Recognition of a helical seryl-tRNA synthetase domain by a nanobody

The target was a serine-tRNA synthetase type 1 N-terminal domain-containing protein from the FCB group of bacteria: MATKTQIADMLRGRLANVAERGRVLGQALGVRADMAATRRRLRAALADLGEEVHIRLRAGQEQGLAAEVKVRDLQDQVDGLKAELRLQETELRRIMQEGIRRGERPDDGSPLRPDVEGEGGVL

The starting binder was a nanobody of 116 residues: EVQLQASGGGLVQAGGSLRLSCAASRSISGAFSLGWYRQAPGKQRELVASILNGNRTIYPDSVKGRFAISRDNAENTVYLQMNSLKPEDTAVYYCNTIGRASNGFWGQGTQVTVSS

The site lay on the target's helices, where charged side chains bordered a nonpolar patch. In CDR2 of the binder, Arg56 paired with target Asp34 and Ser50 hydrogen-bonded to Glu84. Binder Leu47, Ile58 and Pro60 gathered around target Leu87, framework Lys64 formed a salt bridge with Glu91, and CDR3 lay against Gln77 and Gly80. Residues are numbered sequentially along each chain, without an antibody numbering scheme.

All structures and outcomes here were computed, and none was tested experimentally. Each variant was made from, and compared with, the best design so far, called the baseline.

The first variant, Ser50Tyr/Arg56Pro, replaced the binder's hydrogen bond partner for target Glu84 and the arginine that lay on Gly30 and Val31 while pairing with Asp34. It was predicted to impair binding severely. No reliable pose emerged. Proline cannot form a salt bridge and tyrosine needs much more room than serine, so either could have been responsible.

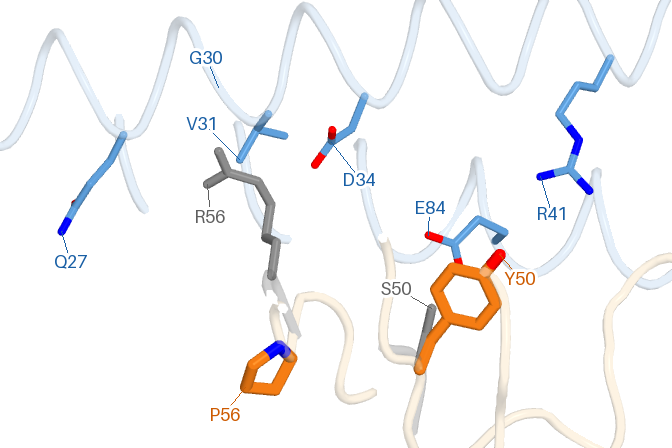
Ser50Tyr/Arg56Pro overlaid on the baseline pose near target Asp34 and Glu84, with old side chains gray, new ones orange and target residues blue. Here and below, any dashes link polar atoms that lie close in one sampled model; some don't hold up in repeat predictions, and the text doesn't count them.

Gly99Leu/Gly104Lys altered two CDR3 glycines, the first bonded through its backbone to target Gln77 and the second grazing Asp73. The modelled interface deteriorated, and the binder's placement became uncertain. Glycine permits close approach and unusual backbone angles, which the larger residues may have prevented.

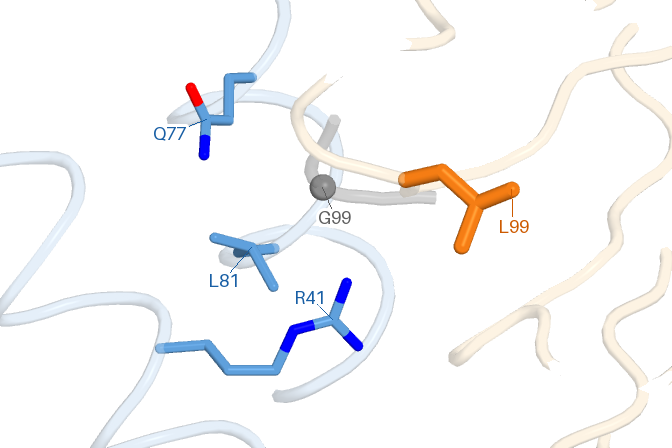
Gly99Leu overlaid on the baseline pose near target Arg41, Gln77 and Leu81.

Arg56Glu/Gly99Arg reversed the charge facing target Asp34 and added a long side chain at the backbone contact with Gln77. The modelled interaction became much weaker, with no dependable pose. Repulsion was plausible at both places, since Glu56 would face Asp34 and Arg99 would lie near target Arg41.

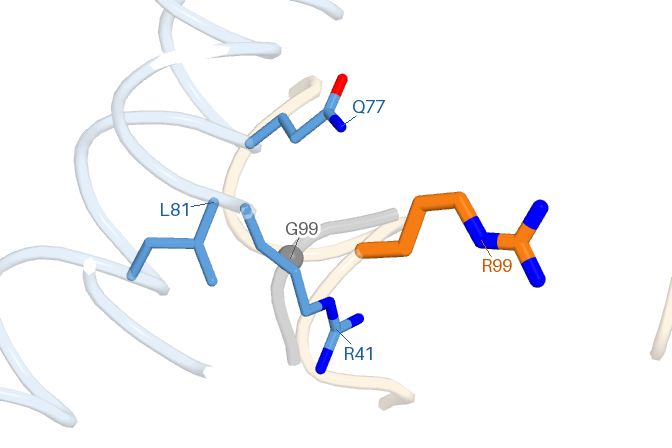
Gly99Arg overlaid on the baseline pose near target Arg41, Gln77 and Leu81.

Arg56Lys/Gly99Thr made milder changes to the same partners of Asp34 and Gln77. Predicted binding suffered heavily, and the complex could not be placed with confidence. Keeping the positive charge was thus insufficient in this combination. Lysine lacks arginine's flat, multiply bonding guanidinium group, though the branched threonine could equally have been the cause.

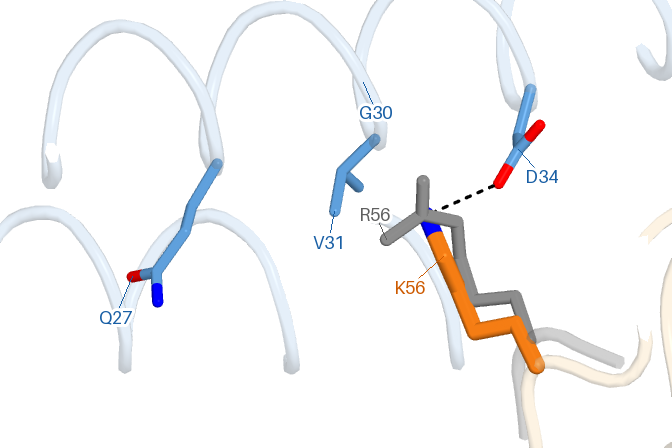
Arg56Lys beside target Gly30, Val31 and Asp34.

In Arg56Leu/Arg100Gln, the binder exchanged both the arginine paired with Asp34 and one that only brushed target Arg41 and Gln77. The mutations were predicted to impair binding, and no clear pose resulted. Losing the salt bridge seemed a likelier cause than losing the peripheral contact.

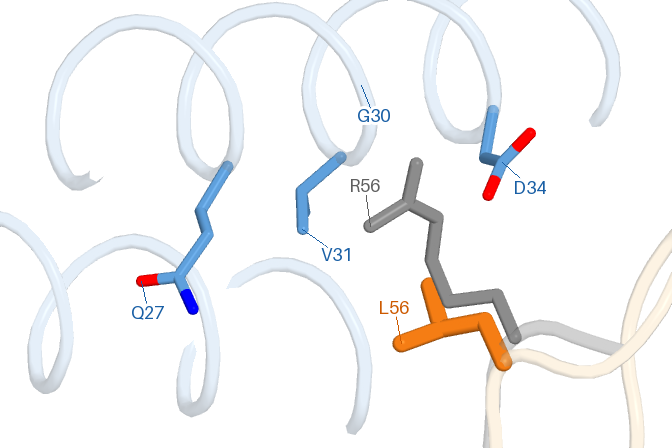
Arg56Leu beside target Gly30, Val31 and Asp34.

Ser50Phe/Arg56Phe put aromatic rings in place of the polar partners of target Glu84 and Asp34. The modelled interface deteriorated sharply, leaving the binder without a settled position. Phenylalanine offers no hydrogen bond donor to a carboxylate, and its bulk may have added to the difficulty.

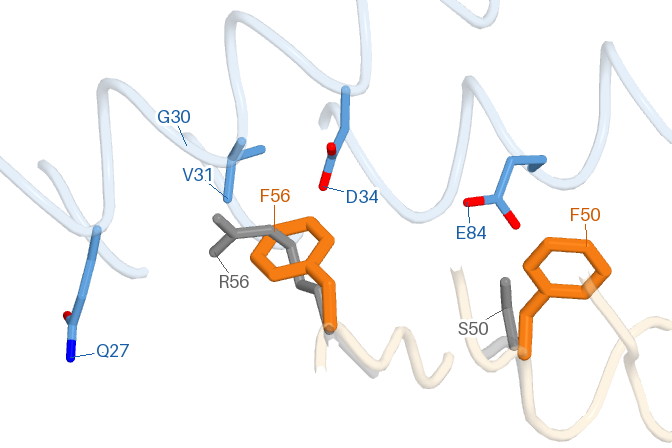
Ser50Phe/Arg56Phe overlaid on the baseline pose near target Val31, Asp34 and Glu84.

Ser50Arg/Ala101Ser changed the serine bonded to Glu84 and an alanine at the edge of target Gln77. A large loss of binding was predicted, with no trustworthy pose. Although arginine complements glutamate in charge, it was probably too long for a space that serine already spanned. The share of Ala101Ser was not isolated.

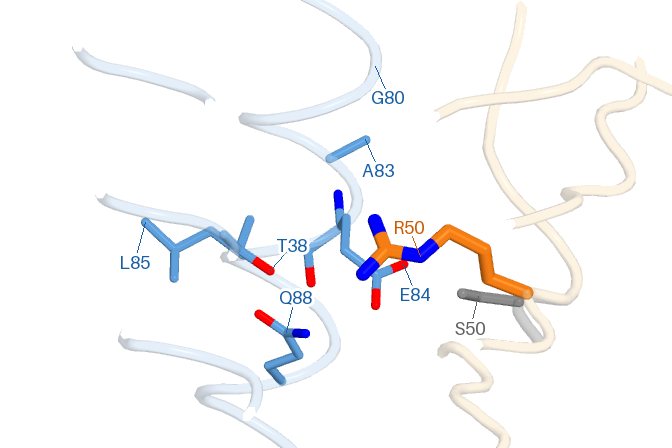
Ser50Arg overlaid on the baseline pose near target Ala83, Glu84 and Gln88.

Gly104Asn added a side chain where the binder had only grazed target Asp73. The modelled interaction got stronger, and this variant became the baseline. Asn104 lightly touched Val69, Arg72 and Asp73. A small neutral amide may suit this mixture of charges, but such faint contacts did not fully explain the gain.

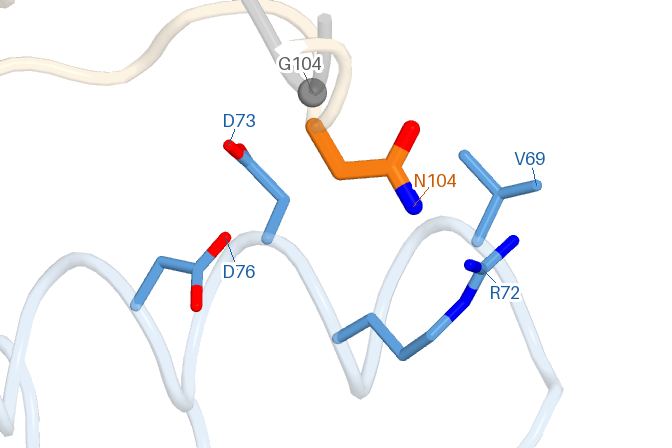
Gly104Asn near target Val69, Arg72, Asp73 and Asp76.

Ser33Tyr enlarged a CDR1 residue that made only slight contact with target Glu84. This single mutation was predicted to impair binding greatly, and the pose became unreliable. A lightly touching residue need not have spare room around it, and the ring probably crowded the helix.

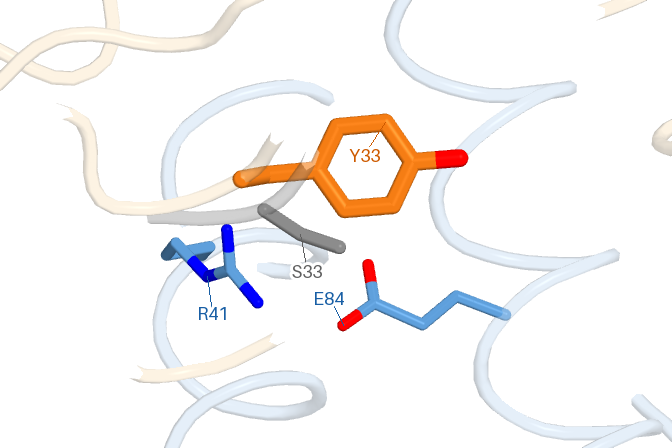
Ser33Tyr near target Arg41 and Glu84.

Arg56Ile/Gly99Phe replaced the arginine lying across target Gly30, Val31 and Asp34, and the glycine that now skimmed Arg41, Gln77 and Leu81. The modelled interaction weakened. The binder adopted a different pose, with Ile56 against Arg94 and Phe99 just reaching Glu84, which suggested that the original arrangement accommodated this hydrophobic pair poorly.

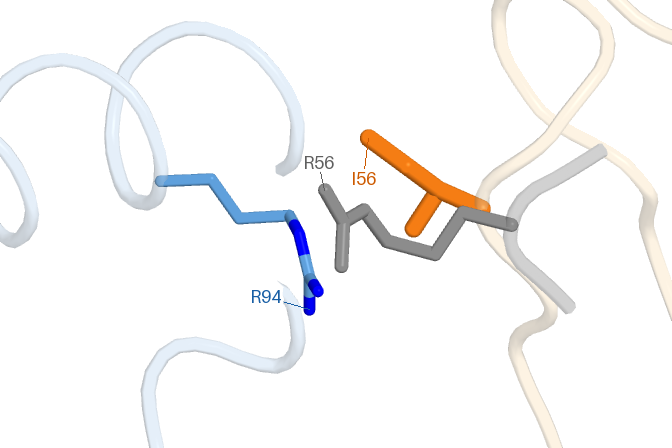
Arg56Ile near target Arg94, with the baseline binder overlaid on the variant's pose.

Arg56Gln alone substituted a neutral polar group for the charged partner of Asp34. The modelled interface deteriorated drastically, and no convincing pose remained. This variant isolated the importance of Arg56. Glutamine can donate hydrogen bonds, but evidently could not replace arginine's combination of charge, reach and packing.

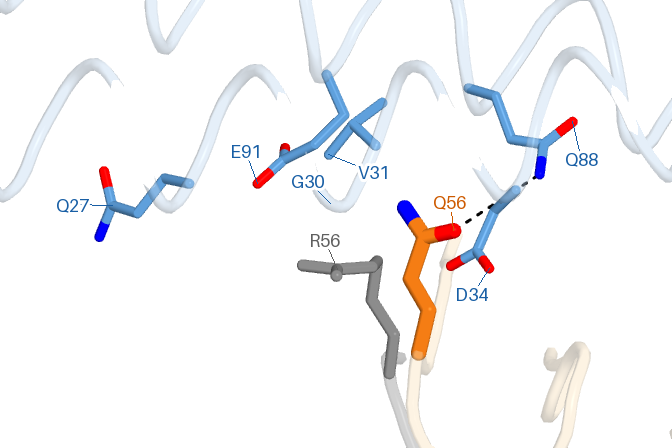
Arg56Gln near target Gly30, Val31 and Asp34.

Arg56Leu/Asn104Leu placed leucines at the Asp34 salt bridge and at the light contact with target Val69, Arg72 and Asp73. The modelled interaction got far weaker. Leu56 merely brushed Asp34, and Leu104 retained only a faint touch on Asp73. Both presented hydrocarbon to carboxylates, probably a poor exchange for the polar groups removed.

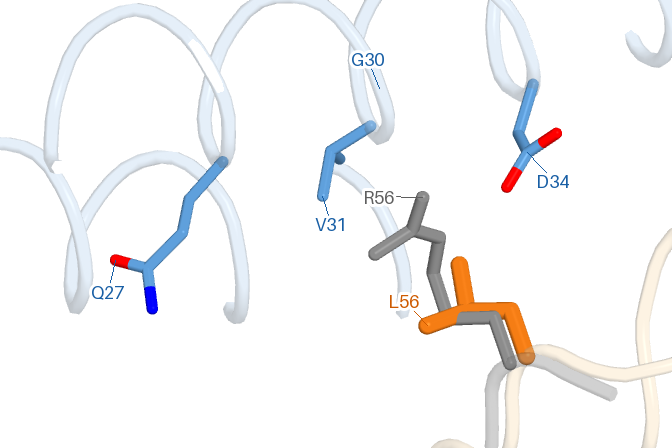
Arg56Leu beside target Gly30, Val31 and Asp34.

Ser50Met exchanged the hydroxyl bonded to Glu84 for a flexible, nonpolar chain. By itself it was predicted to impair binding severely, and the binder found no consistent placement. Crowding, loss of the hydroxyl, or both could have accounted for this.

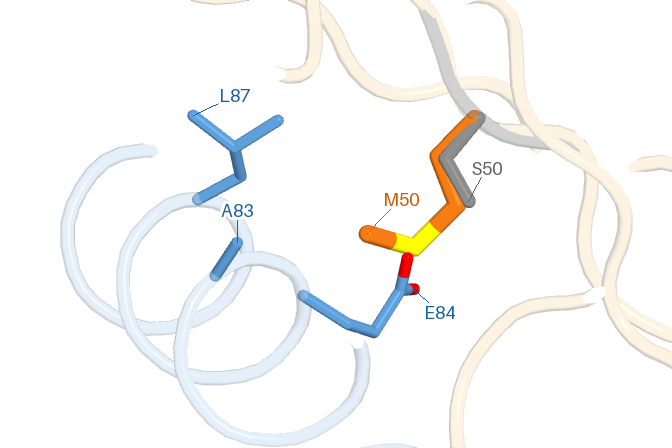
Ser50Met overlaid on the baseline pose near target Ala83, Glu84 and Leu87.

Leu52Asn/Ile58Leu changed CDR2 residues that rested on target Asp34 and on Leu87 and Gln88, respectively. The modelled interface improved, and both mutations were carried forward. Asn52 hydrogen-bonded to Asp34, while Leu58 kept the earlier packing and also reached Glu91. Binder Phe32 meanwhile lost its contacts with Ala37, Thr38 and Arg41. An amide plausibly suited the aspartate better than leucine had, although neither mutation was tested alone.

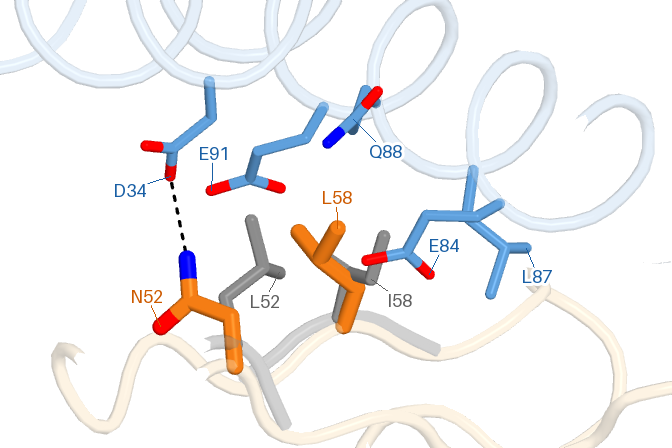
Leu52Asn/Ile58Leu near target Asp34, Leu87, Gln88 and Glu91.

Leu58Gln/Asn104Ser altered the leucine lying on Leu87, Gln88 and Glu91, and the asparagine that by now hydrogen-bonded to target Asp76. Predicted binding was essentially unchanged, so the baseline was kept. Gln58 covered the same residues, Ser104 bonded to Asp73 through side chain and backbone, and binder Lys64 gained packing against Arg94. Both positions seemed to tolerate these alternatives, unless opposing effects cancelled.

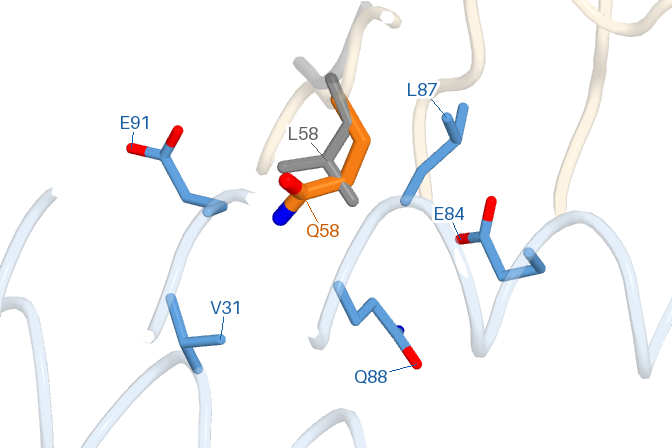
Leu58Gln near target Leu87, Gln88 and Glu91.

Ser50Gly/Ser102Arg removed the side chain bonded to Glu84 and lengthened one that grazed Asp73. The modelled interaction weakened greatly, with no reliable pose. Glycine could not have crowded the target, so bulk at position 50 could not explain every loss there. The missing hydroxyl, added flexibility or a poor fit of Arg102 might each have contributed.

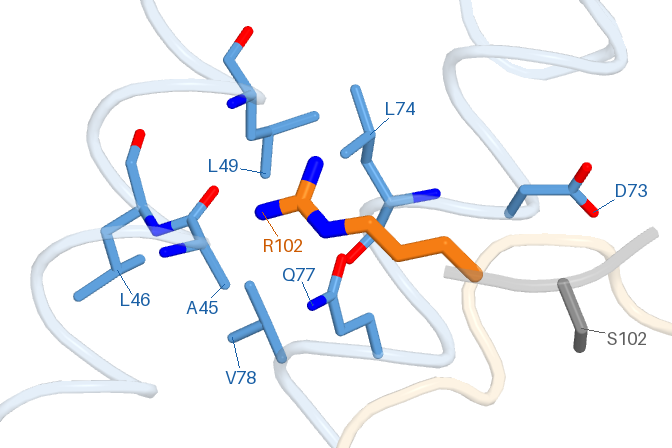
Ser102Arg overlaid on the baseline pose near target Asp73, Leu74 and Gln77.

Phe32His/Arg100Asn replaced a CDR1 ring that no longer had a steady target contact and an arginine just touching Gln77. The pair was predicted to improve binding and was kept. His32 lay against target Arg41 and hydrogen-bonded to both Arg41 and Glu84, while Asn100 lightly touched Arg41 and Gln77. Binder Ser33 gained a bond to Glu84 and Ile98 gained packing on Leu81 and Glu84, as the Ser50–Glu84 and Gly99–Gln77 bonds disappeared. Histidine can both donate and accept hydrogen bonds, which probably suited these opposite charges. Removing Arg100 may also have eased repulsion from Arg41, and the two effects were not separated.

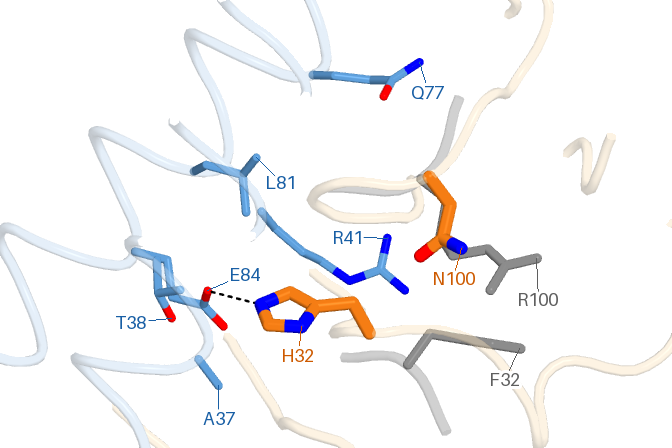
Phe32His/Arg100Asn near target Arg41, Gln77 and Glu84.

This variant, Phe32His/Leu52Asn/Ile58Leu/Arg100Asn/Gly104Asn relative to the start, was the best overall, with a confidently modelled interface and far better predicted binding than the original: EVQLQASGGGLVQAGGSLRLSCAASRSISGAHSLGWYRQAPGKQRELVASINNGNRTLYPDSVKGRFAISRDNAENTVYLQMNSLKPEDTAVYYCNTIGNASNNFWGQGTQVTVSS

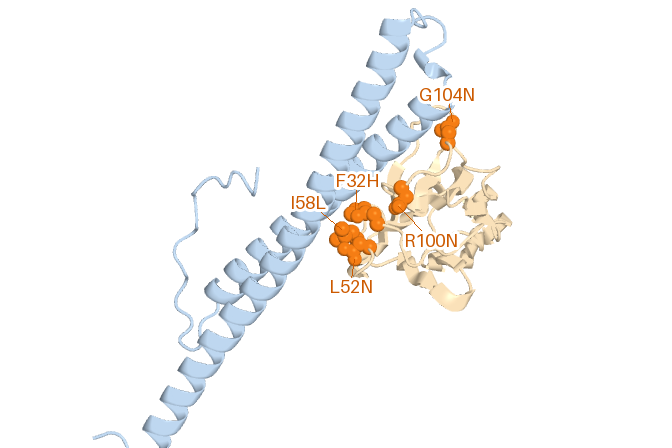
The final complex, with the target pale blue, the binder pale orange and side chains differing from the start as orange spheres.

For this target, the predictions favored polar partners for the charged helix faces, arranged around a compact nonpolar contact. Target Asp34 was best served by binder Arg56, supported by a hydrogen bond from Asn52. Every variant lacking that arginine fared worse. Target Arg41 and Glu84 suited histidine at 32 and a small hydroxyl at 33. Binder Leu47, Leu58 and Pro60 covered Leu87, though glutamine appeared acceptable at 58, while Ile98 lay on Gly80 and Leu81 and Lys64 paired with Glu91.

Around target Arg72, Asp73 and Asp76, the models favored small polar residues. Binder Ser102 and the backbones of Asn103 and Asn104 bonded to Asp73, the Asn104 side chain engaged Arg72 and Asp76, and framework Trp106 also bonded to Asp76.

The predictions disfavored a large ring at 33 and every replacement tried for Ser50, even though its bond to Glu84 was absent from the final model. They also argued for keeping Gly99, whose backbone finally bonded to Arg41, and for avoiding long or hydrophobic side chains at 102 and 104, although that evidence came only from paired mutations.